Student: The target is MIF4G domain-containing protein B-like, from Clupeocephala: MRLHSVQNCSELFEHLTVSFELSNVIVDQSLKDQIFSREAGRICYTIIQAEAKQTNGNVFRRNLLNRLQQKFKAREETRKRSTQEWVCLVSFICNIFDYLKVKNCLLF

The starting nanobody, numbered sequentially like the target, is: QVQLVESGGGLVQAGGSLRLSCAASGFTSRIYVMAWYRQAPGKEREWVAAIITSVGETKYADSVKGRFTISRDNAKNTVYLQMNSLKPEDTAVYYCYVLSYGAYWGQGTQVTVSA

Structure prediction before any mutation:
Amino acid sequence: MRLHSVQNCSELFEHLTVSFELSNVIVDQSLKDQIFSREAGRICYTIIQAEAKQTNGNVFRRNLLNRLQQKFKAREETRKRSTQEWVCLVSFICNIFDYLKVKNCLLF
Amino acid sequence: QVQLVESGGGLVQAGGSLRLSCAASGFTSRIYVMAWYRQAPGKEREWVAAIITSVGETKYADSVKGRFTISRDNAKNTVYLQMNSLKPEDTAVYYCYVLSYGAYWGQGTQVTVSA
């Protein structure tokens, strides 16, 4: 019975928007906060697993990976510009791959 | 104007229980994650537990699974950490953490577990 009463376009749009916003906030904070970046992979893994239980449940994962790819592609500029951001990026990427059960961190 | 106020810390004997609270106020943006971290003397701050508000899931560090429970009161923007079967190695300053339109840390509450 819990149903169709919550299946309108407005509620679906809000859910997708929240997932998109959350991926952006986590990436942004992981690049600023070394304490958070070392543990953010656990949080991302939890969200990916919960999202996968839902219909159309890939918005967070897709945007997270897109943002990580963009940051990884620019990693040499980041290393020259900001040691703190570079350390956070490396920590975040390694932490995510540990929790997503990837055997190795990306080649650096 | 954002405030995180922890409470509920104290001294307890091994095997005992404590309940920590963190009242979050002044947030104008959506809160996405509420979490607890801890820092023992001479050690780095480490994650303990989190609740992800957008998907309603909880996660725990392996060292506290089965003993600690994170929960929240949506009406009060308050997160709790129920700590059972406490051990001396749980002794630490416990920090509330909120992820919103930024990262916010509480000032910490001391938990001391005597043998």
């Amino acid at each position: 019975m819990r149903l169709h009463s919550v299946q309108n376009c407005s509620e679906l749009f809000e859910h997708l928007t929240v997932s998109f916003e959350l991926s952006n906030v986590i990436v942004d904070q992981s690049l600023k906060d070394q304490i958070f970046s070392r543990e953010a992979g656990r949080i991302c893994y939890t969200i990916i697993q919960a999202e996968a239980k839902q219909t159309n449940g890939n918005v967070f994962r897709r945007n997270l990976l897109n943002r990580l790819q963009q940051k990884f592609k620019a990693r040499e500029e980041t290393r020259k510009r900001s040691t703190q951001e570079w350390v956070c990026l490396v920590s975040f990427i390694c932490n995510i791959f540990d929790y997503l059960k990837v055997k190795n961190c990306l080649l650096f | 104007q954002v405030q995180l106020v922890e409470s509920g810390g104290g001294l307890v004997q091994a095997g005992g229980s404590l309940r920590l609270s963190c009242a979050a106020s002044g947030f104008t943006s959506r809160i996405y994650v509420m979490a607890w971290y801890r820092q023992a003397p001479g050690k780095e701050r480490e994650w303990v537990a989190a609740i992800i508000t957008s998907v309603g899931e909880t996660k725990y560090a392996d060292s506290v699974k089965g003993r600690f429970t994170i929960s929240r009161d949506n009406a009060k923007n308050t997160v709790y950490l129920q700590m059972n079967s406490l051990k001396p190695e749980d002794t630490a300053v416990y920090y509330c953490y909120v992820l919103s339109y930024g990262a916010y840390w509480g000032q910490g509450t001391q938990v001391t577990v005597s043998a």

All structures and effects on binding here are computed estimates, untested by experiment.

What does Arg30→Lys + Val33→Ile + Thr53→Leu do to the binder?

Tutor: It comes out ahead in the prediction and becomes the reference. The starting design has no reliable placement on the target. Now, in CDR1, Lys30 rests against target Val18 and Ile33 against target Ile43, while Leu53 in CDR2 finds no consistent partner. Extra hydrophobic contact may help, but no substitution can be credited alone.

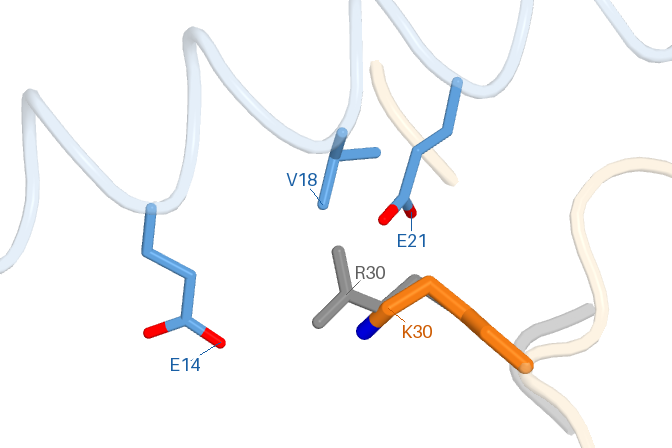
Arg30→Lys near target Glu14, Val18 and Glu21, with the old side chain gray, the new one orange and target residues blue. The close-ups each come from a single predicted structure, whose polar contacts are dashed; the text counts only contacts that most of the models share.

Student: What about Glu57→Gly + Leu99→Phe?

Tutor: That ranks far worse. In the reference, Glu57 in CDR2 leans on target Thr46, and Leu99 in CDR3 on target Val25 and Gln29. The variant has no dependable binding position. Losing the glutamate side chain or crowding in a rigid ring could each be responsible.

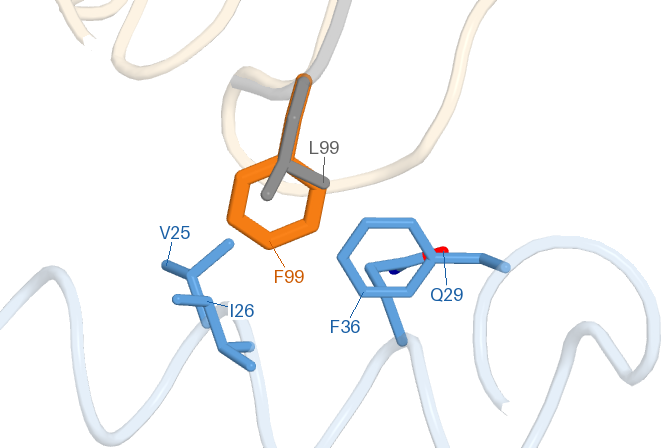
Leu99→Phe laid onto the earlier design's pose, with target Val25, Ile26, Gln29 and Phe36.

Student: And Lys59→Ala in CDR2?

Tutor: The modelled interface improves, so this is the new reference. Lys59 lay against target Thr46, whereas Ala59 meets target Arg42. Binder Ile33 also gains target Leu22 and Ile26, and binder Ala50 gains target Ile43. Removing a long, positive side chain near an arginine plausibly lets the surfaces settle closer.

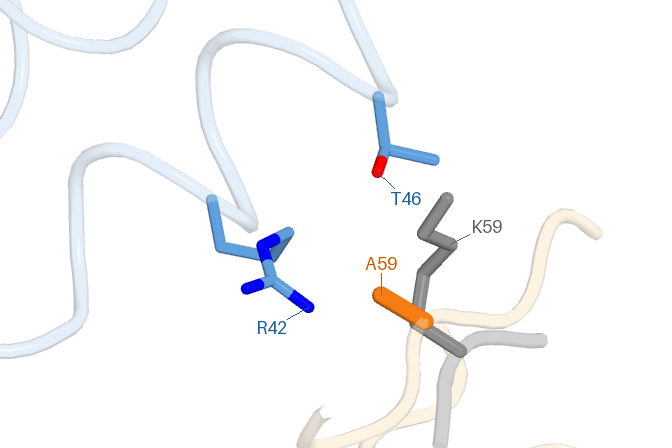
Lys59→Ala beside target Arg42 and Thr46.

Student: How does Tyr32→Arg + Tyr97→Leu fare?

Tutor: It falls far behind, with no trustworthy pose. Tyr32 in CDR1 hydrogen-bonds to target Glu21 and lies across that residue, Leu22 and Val25. Tyr97 in CDR3 sits against target Phe36. Arginine could in principle pair with the glutamate, but both aromatic rings go at once, and either loss might matter.

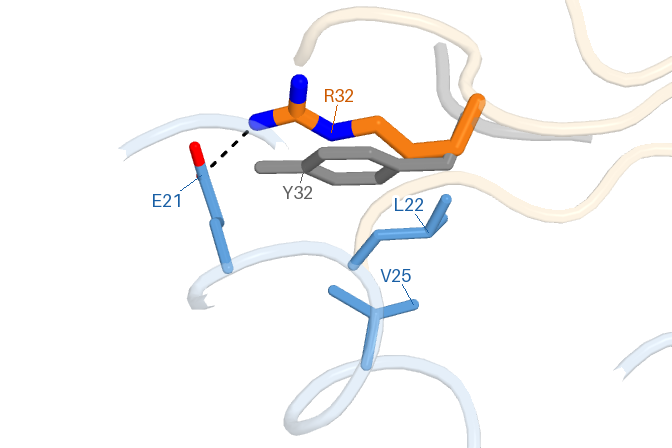
Tyr32→Arg with target Glu21, Leu22 and Val25.

Student: Suppose the variant is Tyr32→Lys + Ser54→Met + Tyr97→Ala.

Tutor: It is predicted to destabilize the complex severely. The same tyrosines disappear, while Ser54 in CDR2, which only grazes target Val18 and Leu22, becomes much larger. The model cannot place this binder reliably, and the three effects cannot be separated.

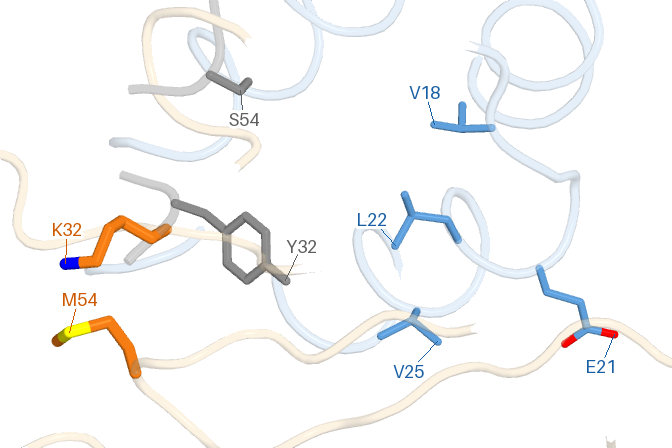
Tyr32→Lys + Ser54→Met with target Val18, Glu21, Leu22 and Val25.

Student: What happens with Tyr97→Phe alone?

Tutor: It ranks much worse. Phenylalanine keeps the ring that meets target Phe36 and lacks only the hydroxyl, yet the pose becomes uncertain. Tyr97 shows no hydrogen bond to the target, so its contacts do not explain this result.

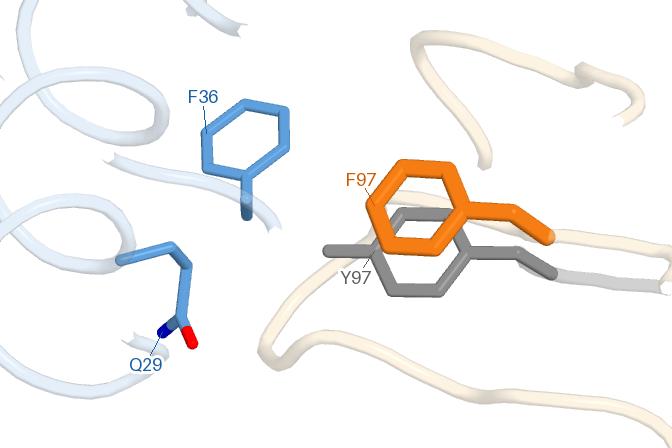
Tyr97→Phe near target Gln29 and Phe36.

Student: And Leu99→Met?

Tutor: The modelled interface deteriorates sharply. Leu99 nestles among target Val25, Ile26, Gln29 and Phe36, but with methionine no convincing arrangement emerges. Both residues are hydrophobic, which suggests that leucine's particular branched shape matters here.

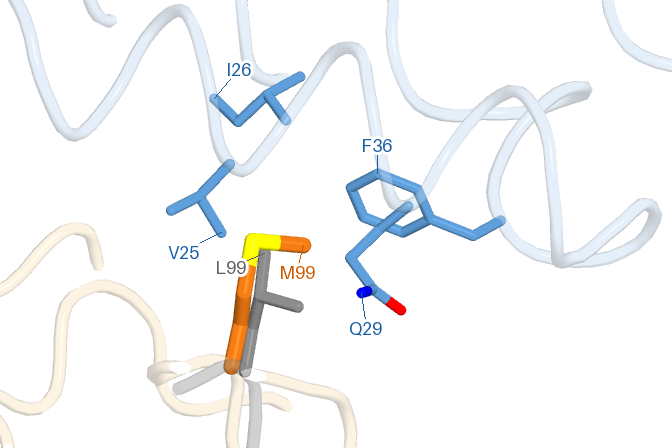
Leu99→Met among target Val25, Ile26, Gln29 and Phe36.

Student: Where does Ile33→Leu + Ser54→Asn land?

Tutor: Behind the reference in the prediction. Ile33 reaches target Leu22, Ile26 and Ile43, while Leu33 keeps only Ile43. Asn54 makes firmer contact with target Val18 than serine did and hydrogen-bonds to target Ser19. Target Thr46 gains binder Ala59 but loses binder Ile52 and Glu57. The lost packing may outweigh the new bond, even though binder Lys65 also moves away from target Arg42's like charge.

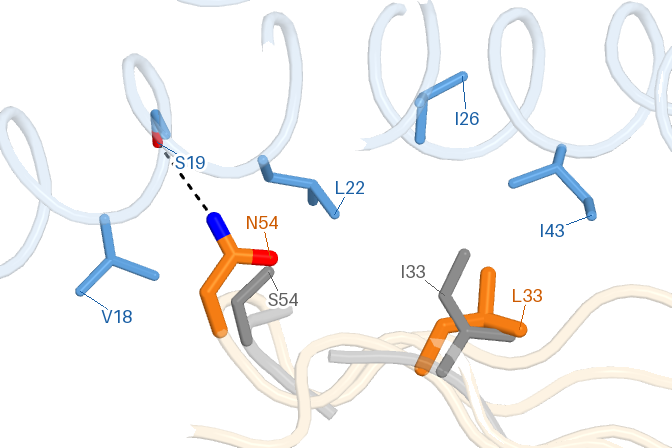
Ile33→Leu + Ser54→Asn with target Val18, Ser19, Leu22, Ile26 and Ile43.

Student: What of Ile33→Phe + Ser100→Leu + Ala103→Tyr?

Tutor: This ranks far worse and yields no credible pose. Besides Ile33's hydrophobic contacts, the reference has two small CDR3 residues near the target: Ser100 brushes its Val25, and Ala103 rests on its Gln29. All three replacements are bulkier, so crowding is plausible, though where is unclear.

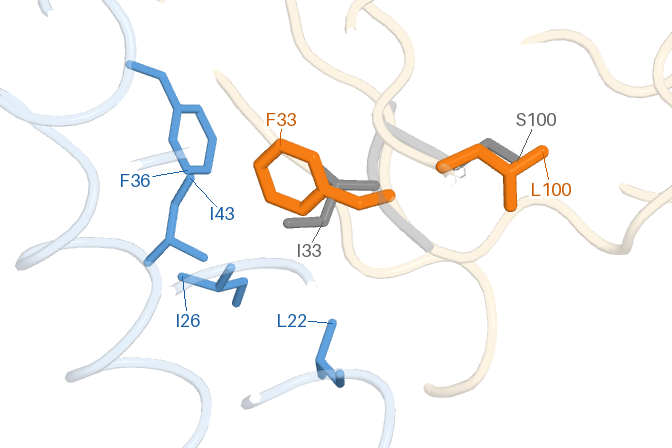
Ile33→Phe + Ser100→Leu laid onto the earlier design's pose, with target Leu22, Ile26, Phe36 and Ile43.

Student: And Ile33→Gly + Thr58→Asp + Gly102→Leu?

Tutor: A large destabilization is predicted, and the binder's placement is again unresolved. Thr58 in CDR2 only skims target Thr46, as Gly102 in CDR3 does target Gln29. Glycine at 33 removes the side chain spanning target Leu22, Ile26 and Ile43, making it a likely but unproven culprit.

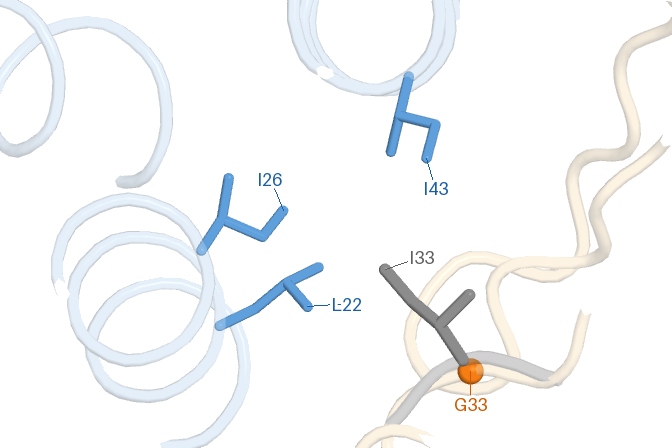
Ile33→Gly laid onto the earlier design's pose, with target Leu22, Ile26 and Ile43.

Student: How about Tyr97→Ser?

Tutor: It ranks worse. Serine does not keep tyrosine's contact with target Phe36, and binder Ile33 and Ala50 both lose target Ile43, so Tyr97 may support neighboring packing too. Why serine costs less than phenylalanine is not evident from the contacts.

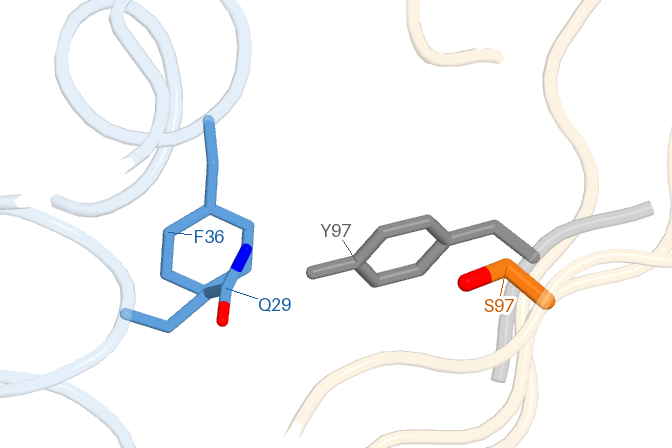
Tyr97→Ser near target Gln29 and Phe36.

Student: What does Tyr32→Val give?

Tutor: A variant far behind in the prediction, without a settled pose. Valine cannot hydrogen-bond to target Glu21 through its side chain, and is probably too short to cover target Leu22 and Val25 as tyrosine does.

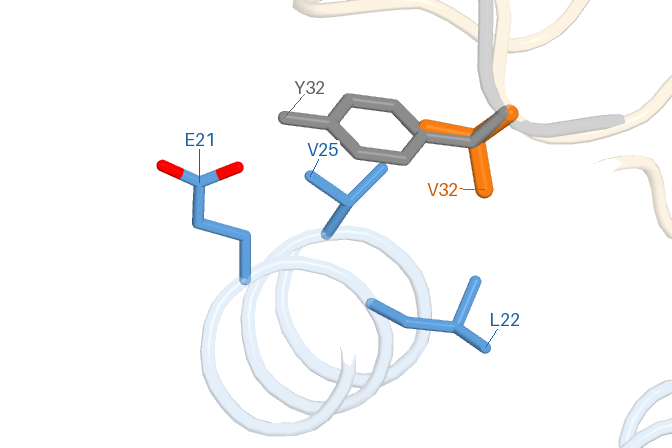
Tyr32→Val with target Glu21, Leu22 and Val25.

Student: And Tyr97→Thr + Leu99→Val?

Tutor: The modelled interface deteriorates badly, leaving no reliable placement. Both original residues touch target Phe36, and Leu99 also reaches target Val25, Ile26 and Gln29. Shorter side chains may leave this patch underfilled, although their separate contributions are unknown.

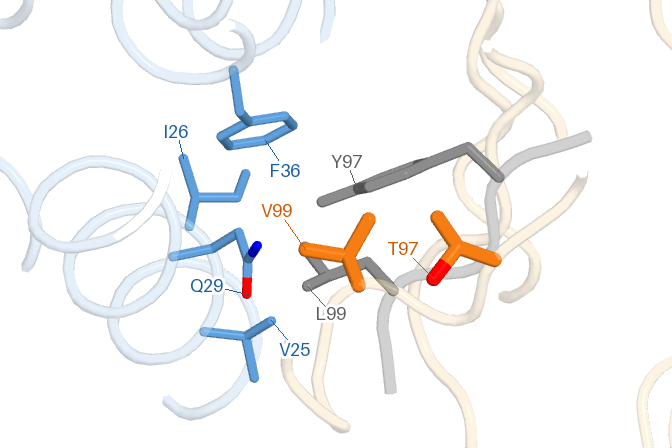
Tyr97→Thr + Leu99→Val with target Val25, Ile26, Gln29 and Phe36.

Student: What is the effect of Tyr32→Glu?

Tutor: It is predicted to destabilize the complex greatly, and the pose is lost. A hydrogen-bond donor facing target Glu21 gives way to a like charge, with no ring to cover target Leu22 and Val25. Since variants with positive or small hydrophobic residues here also rank far worse, tyrosine's combination of ring and hydroxyl seems important.

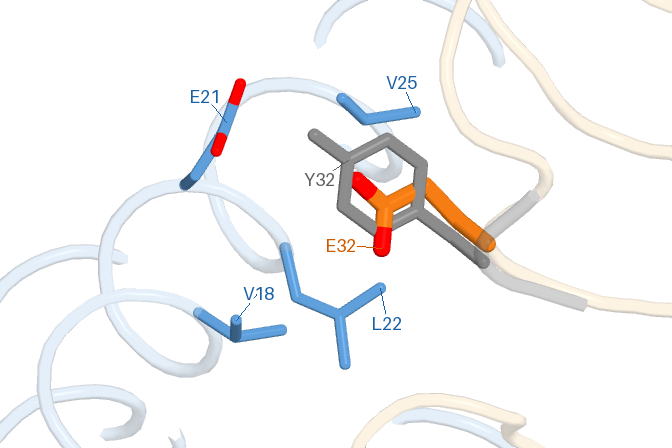
Tyr32→Glu with target Val18, Glu21, Leu22 and Val25.

Student: How does Gly102→Asp compare?

Tutor: It ranks better and becomes the reference. Glycine hardly touched target Gln29, whereas aspartate forms a salt bridge with target Lys32. Binder Trp105 gains target Ile35, binder Ala59 takes over from Glu57 against target Thr46, and binder Lys65 moves away from target Arg42. The complementary charge probably helps, along with these shifts.

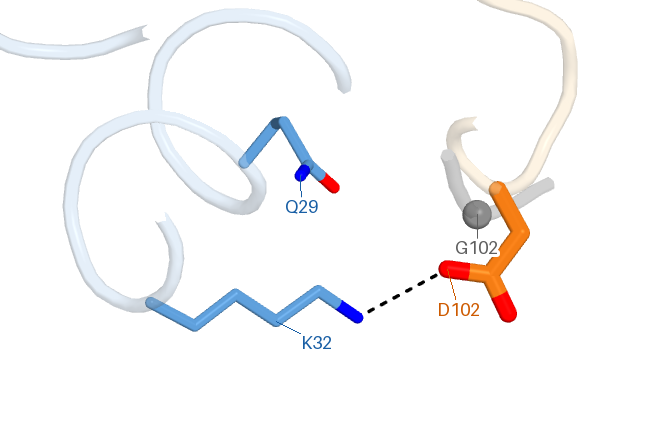
Gly102→Asp near target Gln29 and Lys32.

Student: And Ser54→Gly + Thr58→Pro?

Tutor: The pair comes out ahead in the prediction and is carried forward. Ser54 grazed target His15, Val18 and Leu22, while Gly54 grazes only His15. Pro58 gives up threonine's faint contact with target Thr46. Elsewhere, binder Lys30 gains a salt bridge to target Glu21, and binder Arg45 a backbone hydrogen bond to target Arg38.

There are costs: binder Asp102 loses its salt bridge, binder Glu57 leaves target Ala50, and binder Glu46 nears the similarly charged target Glu39. Glycine and proline alter backbone preferences, so a reshaped CDR2 may reseat the binder.

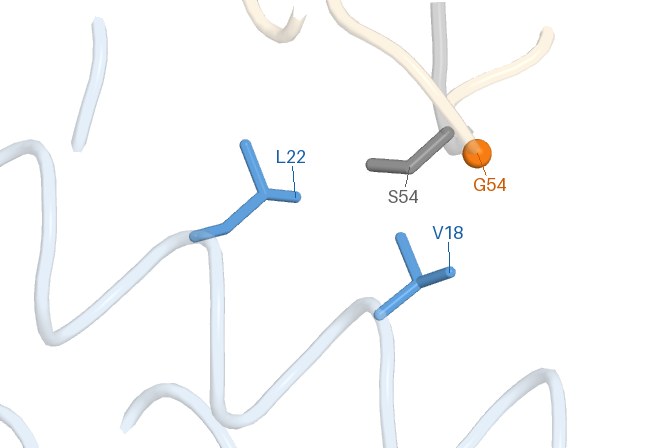
Ser54→Gly near target Val18 and Leu22.

Student: What about Leu53→Ile?

Tutor: It ranks far worse. Leu53 now lies against target Val18, but isoleucine holds no lasting contact. Binder Lys30 loses its salt bridges to target Glu14 and Glu21, and binder Arg45 its bond to target Arg38. Branching closer to the backbone may shift the loop enough to disturb distant contacts.

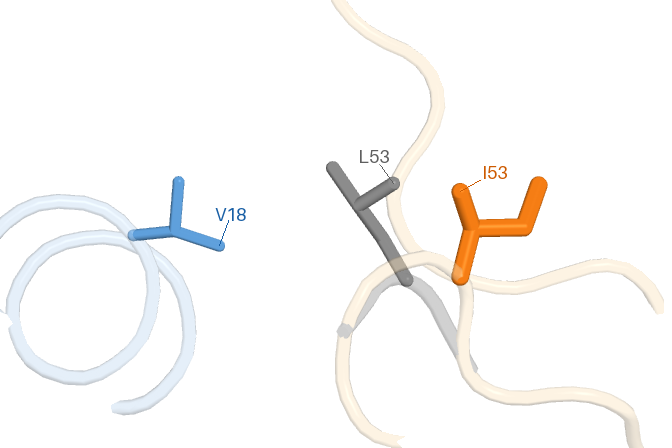
Leu53→Ile beside target Val18.

Student: And Ala59→His?

Tutor: The modelled interface deteriorates. Histidine touches target Thr46 just as alanine does, but the backbone hydrogen bonds from binder Arg45 to target Arg38 and from binder Trp47 to target Glu39 disappear. Easing the like-charge contact between binder Glu46 and target Glu39 apparently does not compensate. As with lysine, a larger side chain may hold the framework away.

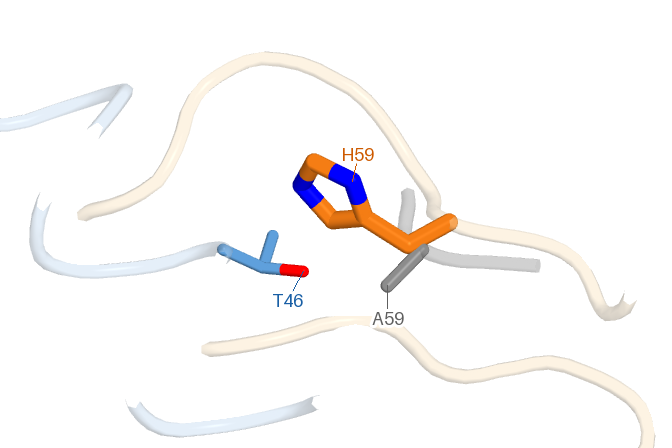
Ala59→His beside target Thr46.

Student: Which design is best overall?

Tutor: The one carrying Arg30→Lys + Val33→Ile + Thr53→Leu + Ser54→Gly + Thr58→Pro + Lys59→Ala + Gly102→Asp. It ranks far better than the start, with moderate confidence in its predicted interface.

Its sequence is: QVQLVESGGGLVQAGGSLRLSCAASGFTSKIYIMAWYRQAPGKEREWVAAIILGVGEPAYADSVKGRFTISRDNAKNTVYLQMNSLKPEDTAVYYCYVLSYDAYWGQGTQVTVSA

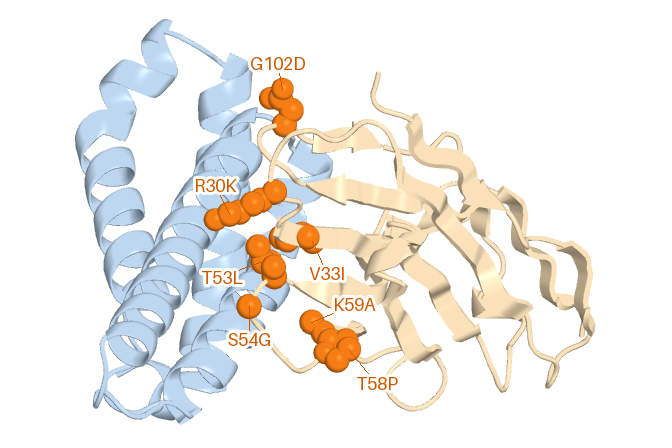
The whole final complex, with the target pale blue, the binder pale orange and side chains that differ from the start as orange spheres.

Student: So what does this target want from a binder?

Tutor: The predictions favor closely fitted hydrophobic side chains on its helices. That means binder Ile33 against target Ile26 and Ile43, Leu53 against target Val18, and Leu99 against target Val25 and Gln29. Tyrosine is preferred at 32, for packing and a hydrogen bond to target Glu21, and at 97, beside target Phe36. Binder Ile52 and the framework's Tyr37, Trp47 and Trp105 add packing, though they are never varied.

Around that core, complementary charges appear useful: binder Lys30 pairs with target Glu14 and Glu21, and framework Glu44 and Asp62 with target Arg38 and Arg42, respectively. Aspartate is favored over glycine at 102, although its salt bridge does not persist. Position 59 does best small, and Gly54 with Pro58 is favored as a pair.

The predictions argue against replacing either Tyr32 or Tyr97, adding bulk at 59, or assuming that similar hydrophobic residues are interchangeable at 33, 53 and 99.